The target is a type II toxin-antitoxin system RelE/ParE family toxin from Alphaproteobacteria.

Target sequence: MPHRVIYQPKAEDDLQKIITYIIERSGSAETAYQYVDRIKVFCDSFVTFPRRGTKRDDLRPGLRITNFERRVTIAFTVVNEIIFIARIFYAGRDVDRYFYEPLNDSEHDG

Starting minibinder sequence: MEEDFKKLQKLPPEKREDLLAEIFKKYVKVDEEGQIDAETIVKFANVLAKKFPELMDLLVEFLHKKYN

The predicted pose of the binder on its target:
Amino acid sequence: MPHRVIYQPKAEDDLQKIITYIIERSGSAETAYQYVDRIKVFCDSFVTFPRRGTKRDDLRPGLRITNFERRVTIAFTVVNEIIFIARIFYAGRDVDRYFYEPLNDSEHDG
Amino acid sequence: MEEDFKKLQKLPPEKREDLLAEIFKKYVKVDEEGQIDAETIVKFANVLAKKFPELMDLLVEFLHKKYN
């Protein structure tokens, strides 16, 4: 079967930011590209398991959100066996504290 | 939309990419950041899958070239 996973422009930008971030932390482009490759392999699985993750129809009809390891949140939709990746959020949700912050707190009341 | 896909089907394979791009622009909404409108791509892809399934690979290749 031909590739049926399409990374939309914002998701491509998200992946580039992840590459830059990992290069900064690890000093290794190889490490960064290997990590992004693992993310892409994980996204390929949505073709076989499109019901993965949590439905977020409240944000956008048909939107699904799932995590790759604890650091990456992938927002995608399924259209007639084509998977459209809308966004890929990295770094444990420092960017989005509303939803994903189950354990990540600078605790004020213990 | 079906008439446009019939025209596409009649073209030699090497000329289909340009016409598909025109048809895609006609029916599928894309915002200024390049994100695809879900409702219009669903309708577009459903017609292809049901009535012109041999053109689905062409759509996927077009999307890869446009976005990847």

All structures and binding effects described here are computed, with no measurement behind them.

The first mutant pairs I36L, in a binder loop, with I41F, in helix 3, and is predicted to weaken binding. In the parent, here the starting design, both isoleucines rest on target Phe84, and the backbone of Ile36 hydrogen-bonds to target Gln8. The replacements keep the greasy character but change the shape, which may spoil that fit. The mutant has no reliable pose, and the effects of the edits cannot be separated.

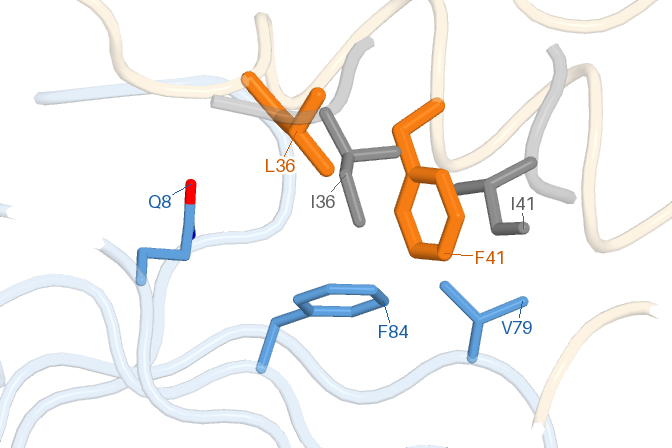
I36L and I41F beside target Gln8, Val79 and Phe84, with old side chains in gray, new ones in orange and target residues in blue. Throughout, dashed lines are the polar contacts of just the one model drawn; the text follows the consensus of the predictions, so the two can differ.

Q35L with A49G is predicted to weaken binding sharply. The binder's loop residue Gln35 lies against target Gln8 and Lys10 and hydrogen-bonds to the backbone of Lys10 and Ala86, which a leucine side chain cannot do. Ala49 only grazes target Asn80, but glycine could loosen helix 3. Either edit might contribute, and the model cannot place the mutant with confidence.

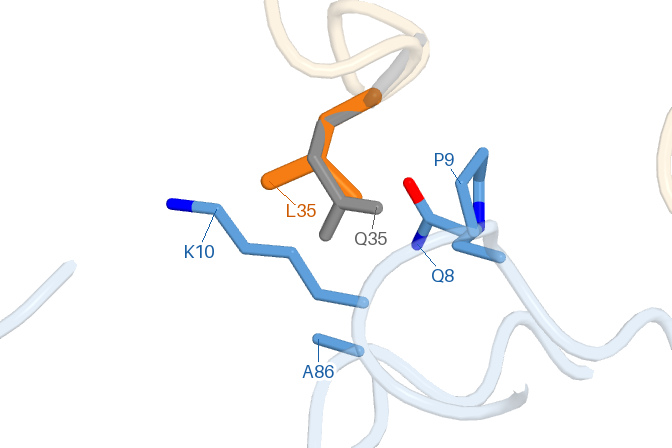
Q35L laid onto the parent's pose, near target Gln8, Pro9, Lys10 and Ala86.

A45Q, in helix 3, leaves predicted binding about the same. Ala45 hardly reaches target Val79 and Asn80, whereas glutamine packs against both and against Phe84, and hydrogen-bonds to the Val79 backbone. The pose shifts, and binder Asn46 gains a backbone hydrogen bond to Asn80. There is evidently room here, although the cost of putting a polar amide on a largely hydrophobic patch may cancel the gain.

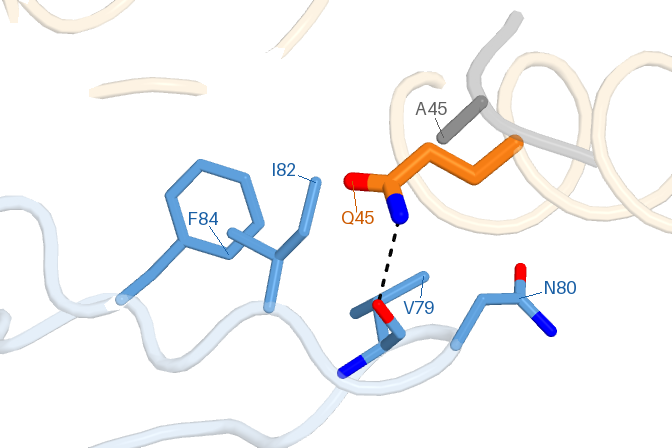
A45Q with target Val79, Asn80, Ile82 and Phe84.

Predicted binding is also essentially unchanged by N68Q, at the binder's C-terminus. Asn68 hydrogen-bonds to target Glu12, and the longer glutamine only brushes it. The pose moves, bringing binder Val60 against target Pro2. Either the bond to Glu12 is worth little or the new packing makes up for it.

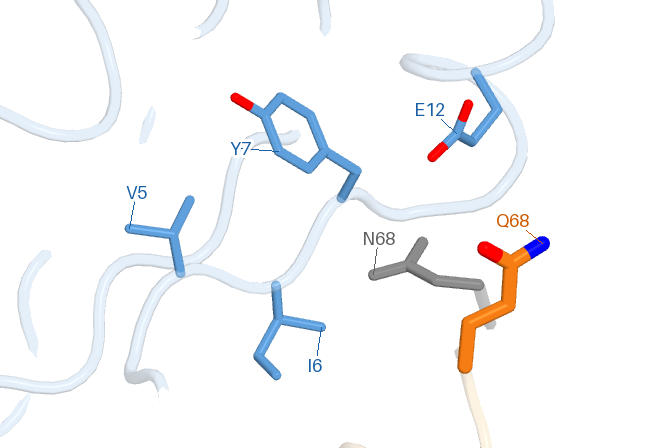
N68Q with target Val5, Ile6, Tyr7 and Glu12.

A large weakening of binding is predicted for Q35W with Y67I. Tryptophan puts a bulky ring where Gln35 bonds to the target backbone. In helix 4, isoleucine removes the ring that Tyr67 lays on target Ile6 and Pro9. No dependable pose emerges, so crowding at one site and lost packing at the other are only possible explanations.

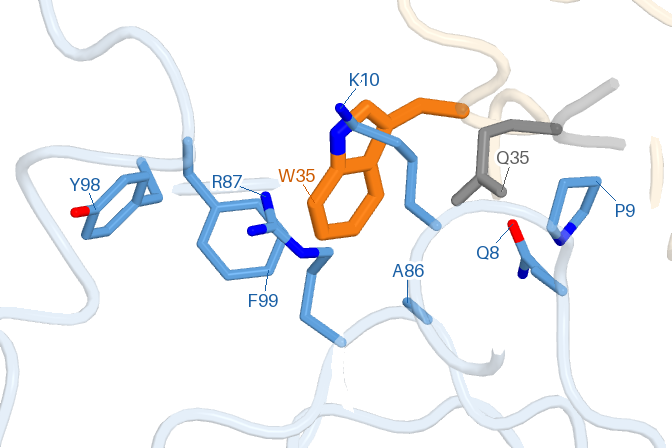
Q35W among target Gln8, Pro9, Lys10, Ala86, Arg87, Tyr98 and Phe99.

The mutant carrying E33D and I41Y has about the same predicted binding as the parent. In the binder's loop, aspartate keeps the packing and salt bridge that Glu33 makes with target Lys10, but sits near the like charge of target Glu107. Tyr41 keeps the contact with target Phe84 and adds Val79. Small gains and losses may offset each other, and an aromatic ring at position 41 can at least be accommodated.

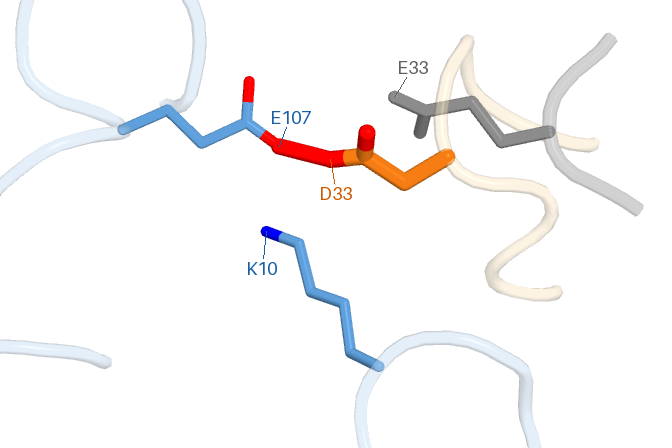
E33D with target Lys10 and Glu107.

H64F, in helix 4, is predicted to weaken binding. His64 lightly touches target His3, Val5 and Ile6. Phenylalanine is somewhat larger and cannot hydrogen-bond, so it may be poorly suited to the polar backbone along this stretch of the target. The mutant's pose is too uncertain to check that idea.

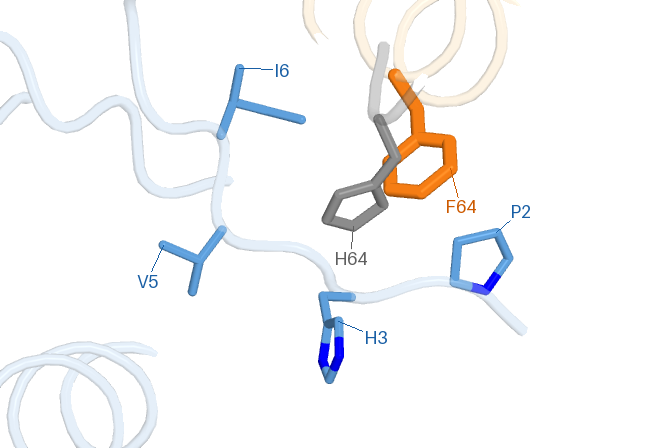
H64F with target Pro2, His3, Val5 and Ile6.

With L63Q, predicted binding weakens greatly. Leu63 extends from helix 4 onto target Ile6 and Phe84, two hydrophobic strand residues. Glutamine has a similar size, but those side chains offer its amide no partner to replace water. That mismatch is a likely cause, though the model finds no convincing pose.

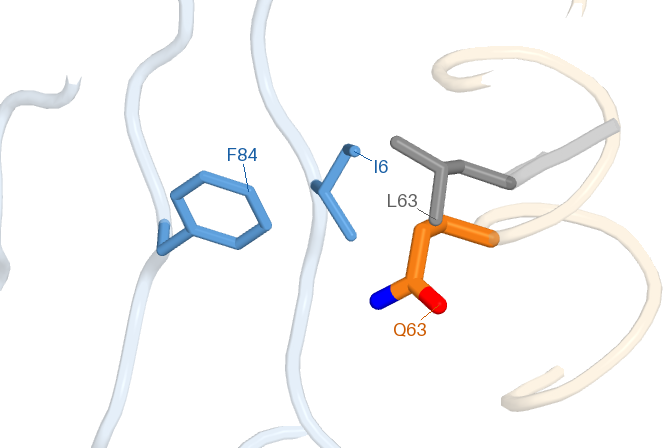
L63Q with target Ile6 and Phe84.

Combining Q35E with N68Q makes no appreciable difference to predicted binding. In a shifted pose, Glu35 keeps the hydrogen bond to the backbone of target Lys10 and packs on Pro9 and Lys10, while the contacts with Gln8 and Ala86 go. Gln68 again falls short of bonding to target Glu12. Since N68Q alone is neutral, glutamate appears tolerable at position 35, perhaps because it has glutamine's length and can still accept a hydrogen bond.

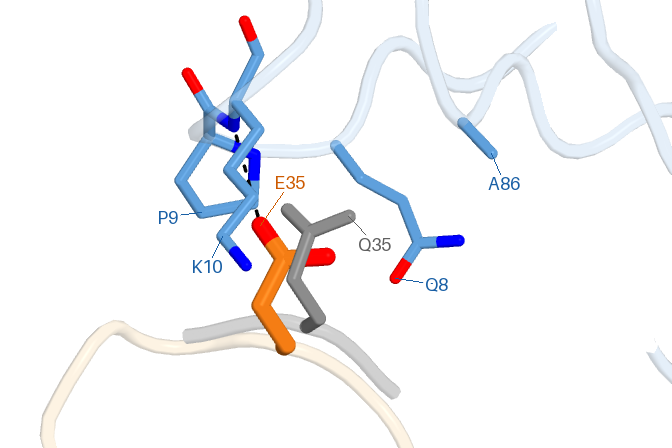
Q35E with target Gln8, Pro9, Lys10 and Ala86.

Q35A together with V42I is predicted to weaken binding. Alanine lacks the reach and the polar tip that Gln35 uses at target Lys10 and Ala86. Val42, in helix 3, already sits against target Val79, and isoleucine must fit an extra carbon there. With no trustworthy pose, the loss cannot be assigned to either edit.

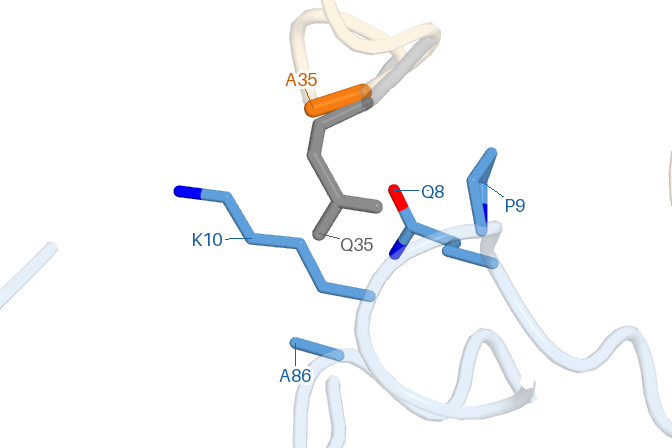
Q35A laid onto the parent's pose, near target Gln8, Pro9, Lys10 and Ala86.

The single edit D57I is predicted to weaken binding severely. Asp57, in helix 4, makes only glancing contact with target Arg4, so the parent's contacts do not explain the size of the effect, and the mutant cannot be placed reliably. Attraction between aspartate and arginine may matter even without close packing, and isoleucine would remove it.

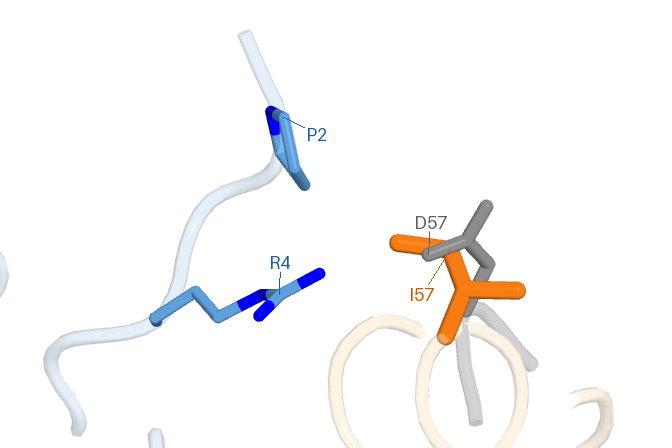
D57I with target Pro2 and Arg4.

L63V is predicted to weaken binding, though less than L63Q does. Valine stays hydrophobic, but it is shorter than leucine and less at home in a helix, so it may fail to cover target Ile6 and Phe84. The pose is again uncertain. Together, the two mutants suggest that position 63 needs both a nonpolar side chain and sufficient reach.

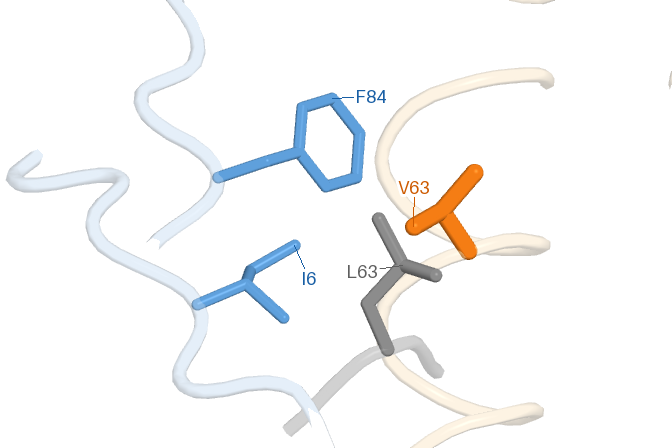
L63V with target Ile6 and Phe84.

Weaker binding is predicted for Q35D with N68T. Aspartate has the charge of the tolerated glutamate but is a carbon shorter, and may not reach the backbone of target Lys10. Threonine may likewise miss the bond that Asn68 makes to target Glu12. The model settles on no clear pose, leaving each edit's share unknown.

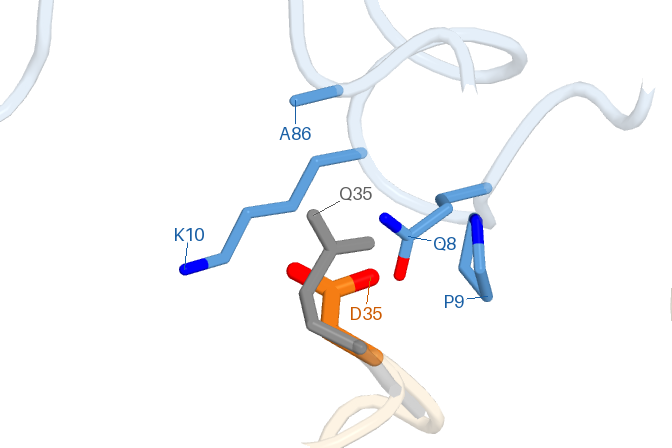
Q35D with target Gln8, Pro9, Lys10 and Ala86.

Q35E with A38F is predicted to strengthen binding. Ala38, in helix 3, has no consistent contact with the target, while phenylalanine spreads across target Pro61, Gly62, Thr77 and Val79. Glu35 retains its packing and backbone hydrogen bond at target Lys10, giving up Gln8 and Ala86, and binder Val60 now meets target His3. Covering unused surface with a flat hydrophobic ring is a plausible source of the gain, although A38F is not tested alone. This mutant becomes the parent, with both edits carried forward.

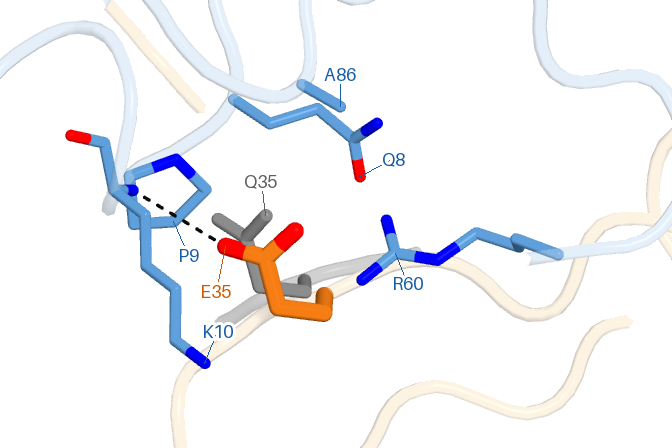
Q35E with target Gln8, Pro9, Lys10, Arg60 and Ala86.

E35Q with A45L is predicted to strengthen binding further. The restored Gln35 regains its packing on target Gln8 and its hydrogen bond to the Ala86 backbone, which its amide can donate and a carboxylate cannot. Leu45 lies on target Val79, Asn80, Ile82 and Phe84, where alanine scarcely reached. Binder Glu33 gains packing on target Lys10, while binder Ile41 loses touch with Val79. Leucine may suit this greasy patch better than glutamine does, but the gain belongs to the pair, and both edits pass into the new parent.

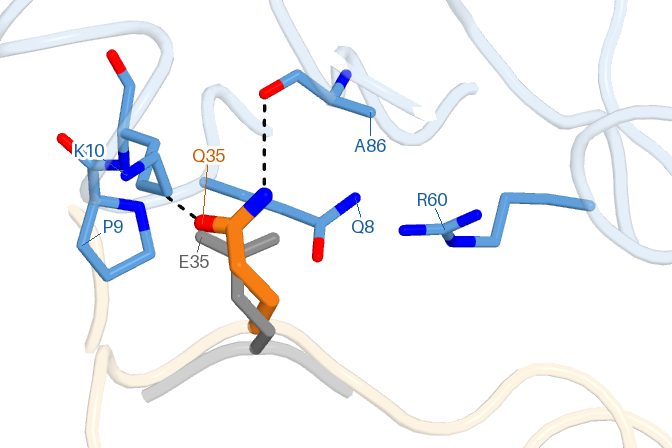
E35Q with target Gln8, Pro9, Lys10, Arg60 and Ala86.

The pair A49H and M56R is predicted to weaken binding. His49 packs on target Asn80, as Ala49 does in this parent. In helix 4, Met56 skims target Arg4 and Ile82, whereas arginine turns to target Glu81, packing against it and forming a salt bridge and a hydrogen bond to its backbone. Meanwhile, binder His64 loses the hydrogen bond it makes in the parent to the backbone of target His3. An exposed salt bridge often yields little, and here it may not repay that loss.

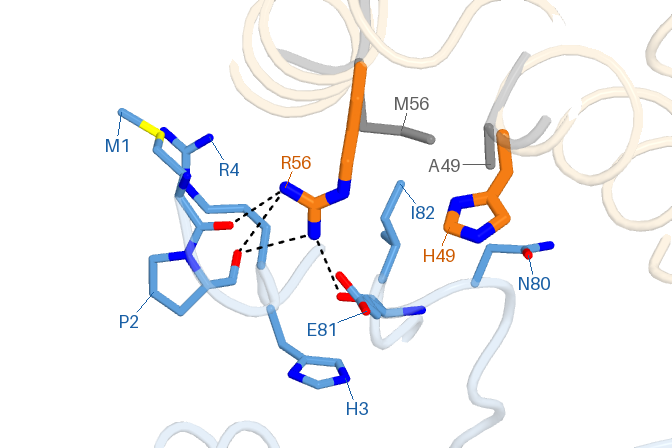
M56R and A49H with target Arg4, Asn80, Glu81 and Ile82.

F38P with I41L brings a steep weakening of predicted binding. Proline barely reaches target Pro61, abandoning the surface that Phe38 covers at Gly62, Thr77 and Val79, and it could also disturb helix 3. Leu41 packs on target Phe84 just as isoleucine does. The visible loss is at position 38, though a contribution from I41L cannot be excluded.

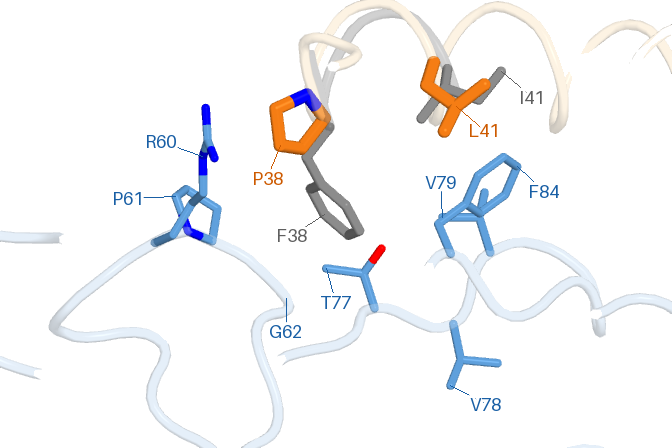
F38P and I41L with target Pro61, Gly62, Thr77, Val79 and Phe84.

H64N is predicted to strengthen binding. In the parent, His64 hydrogen-bonds to the backbone of target His3 and packs on His3 and Ile6. Asparagine keeps the bond and sheds the packing. Elsewhere, binder Asn68 gains a hydrogen bond to the backbone of target Val5, and binder Ile36 packs on target Gln8. A compact polar residue may let the end of helix 4 settle against the target strand, which also fits the loss with phenylalanine. The edit is kept, and this mutant becomes the parent.

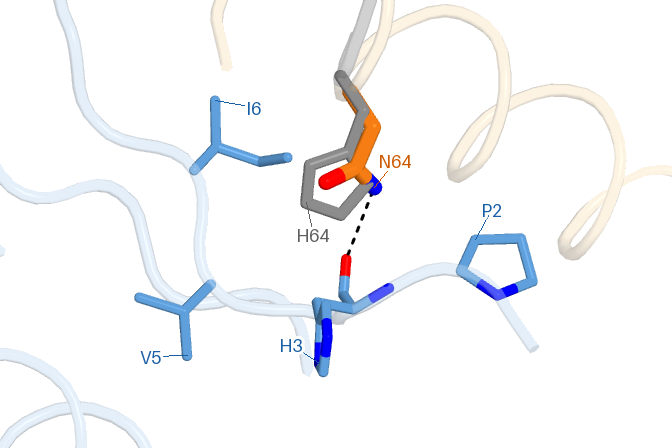
H64N with target Pro2, His3, Val5 and Ile6.

For Q35E with Y67F, the prediction is weaker binding. Glu35 holds on to target Lys10 but loses Gln8 and the Ala86 backbone. Phe67, lacking tyrosine's hydroxyl, keeps target Ile6 but no longer packs on Pro9. Binder Glu33 and Ile36 also lose their packing on target Lys10 and Gln8, respectively. These conservative edits together seem to loosen the hold on this segment of the target, and the parent is retained.

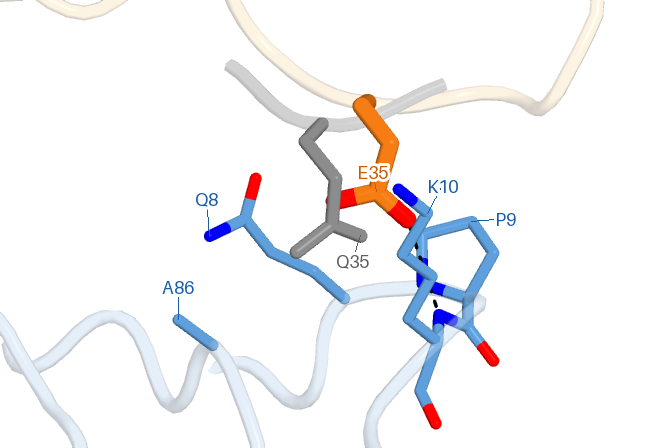
Q35E with target Gln8, Pro9, Lys10 and Ala86.

The best design overall carries A38F, A45L and H64N, with position 35 back at glutamine. It is predicted to bind far more strongly than the starting design, and its interface is modelled with confidence.

Final sequence: MEEDFKKLQKLPPEKREDLLAEIFKKYVKVDEEGQIDFETIVKFLNVLAKKFPELMDLLVEFLNKKYN

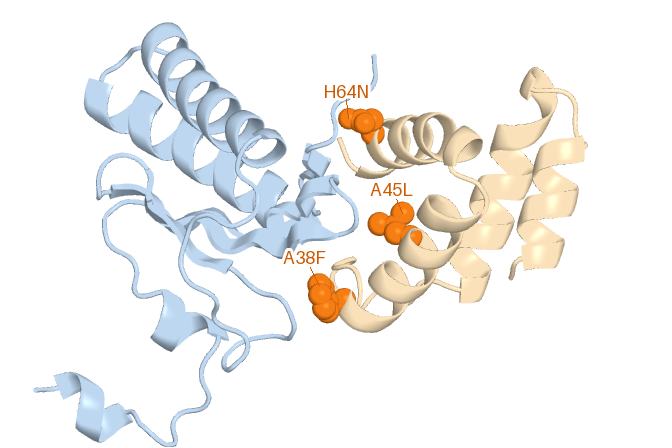
The whole final complex, with the target in pale blue, the binder in pale orange and the side chains that differ from the start as orange spheres.

The predictions favor a binder that covers the hydrophobic face of this target's strands. From helix 3, Phe38 covers target Pro61, Gly62, Thr77 and Val79, while Ile41, Val42 and Leu45 share Val79, Ile82 and Phe84. From helix 4, Leu63 spans target Ile6 and Phe84, Tyr67 lies on Ile6 and Pro9, and Val60 meets Pro2, Arg4 and Ile82.

Around that face, the predictions favor polar side chains of suitable length. Binder Gln35 bonds to the backbone of target Lys10 and Ala86, with glutamate sometimes tolerated, and the compact Asn64 and Asn68 bond to the backbone at target His3, Val5 and Tyr7. Acidic residues at binder positions 33 and 57 pair with target Lys10 and Arg4.

The clearest things to avoid are a polar or shorter residue at binder position 63, a hydrophobic replacement for Asp57 and a bulky nonpolar ring at 64. On the less direct evidence of paired edits, the predictions also disfavor proline at 38, replacing Tyr67, and short or nonpolar side chains at 35.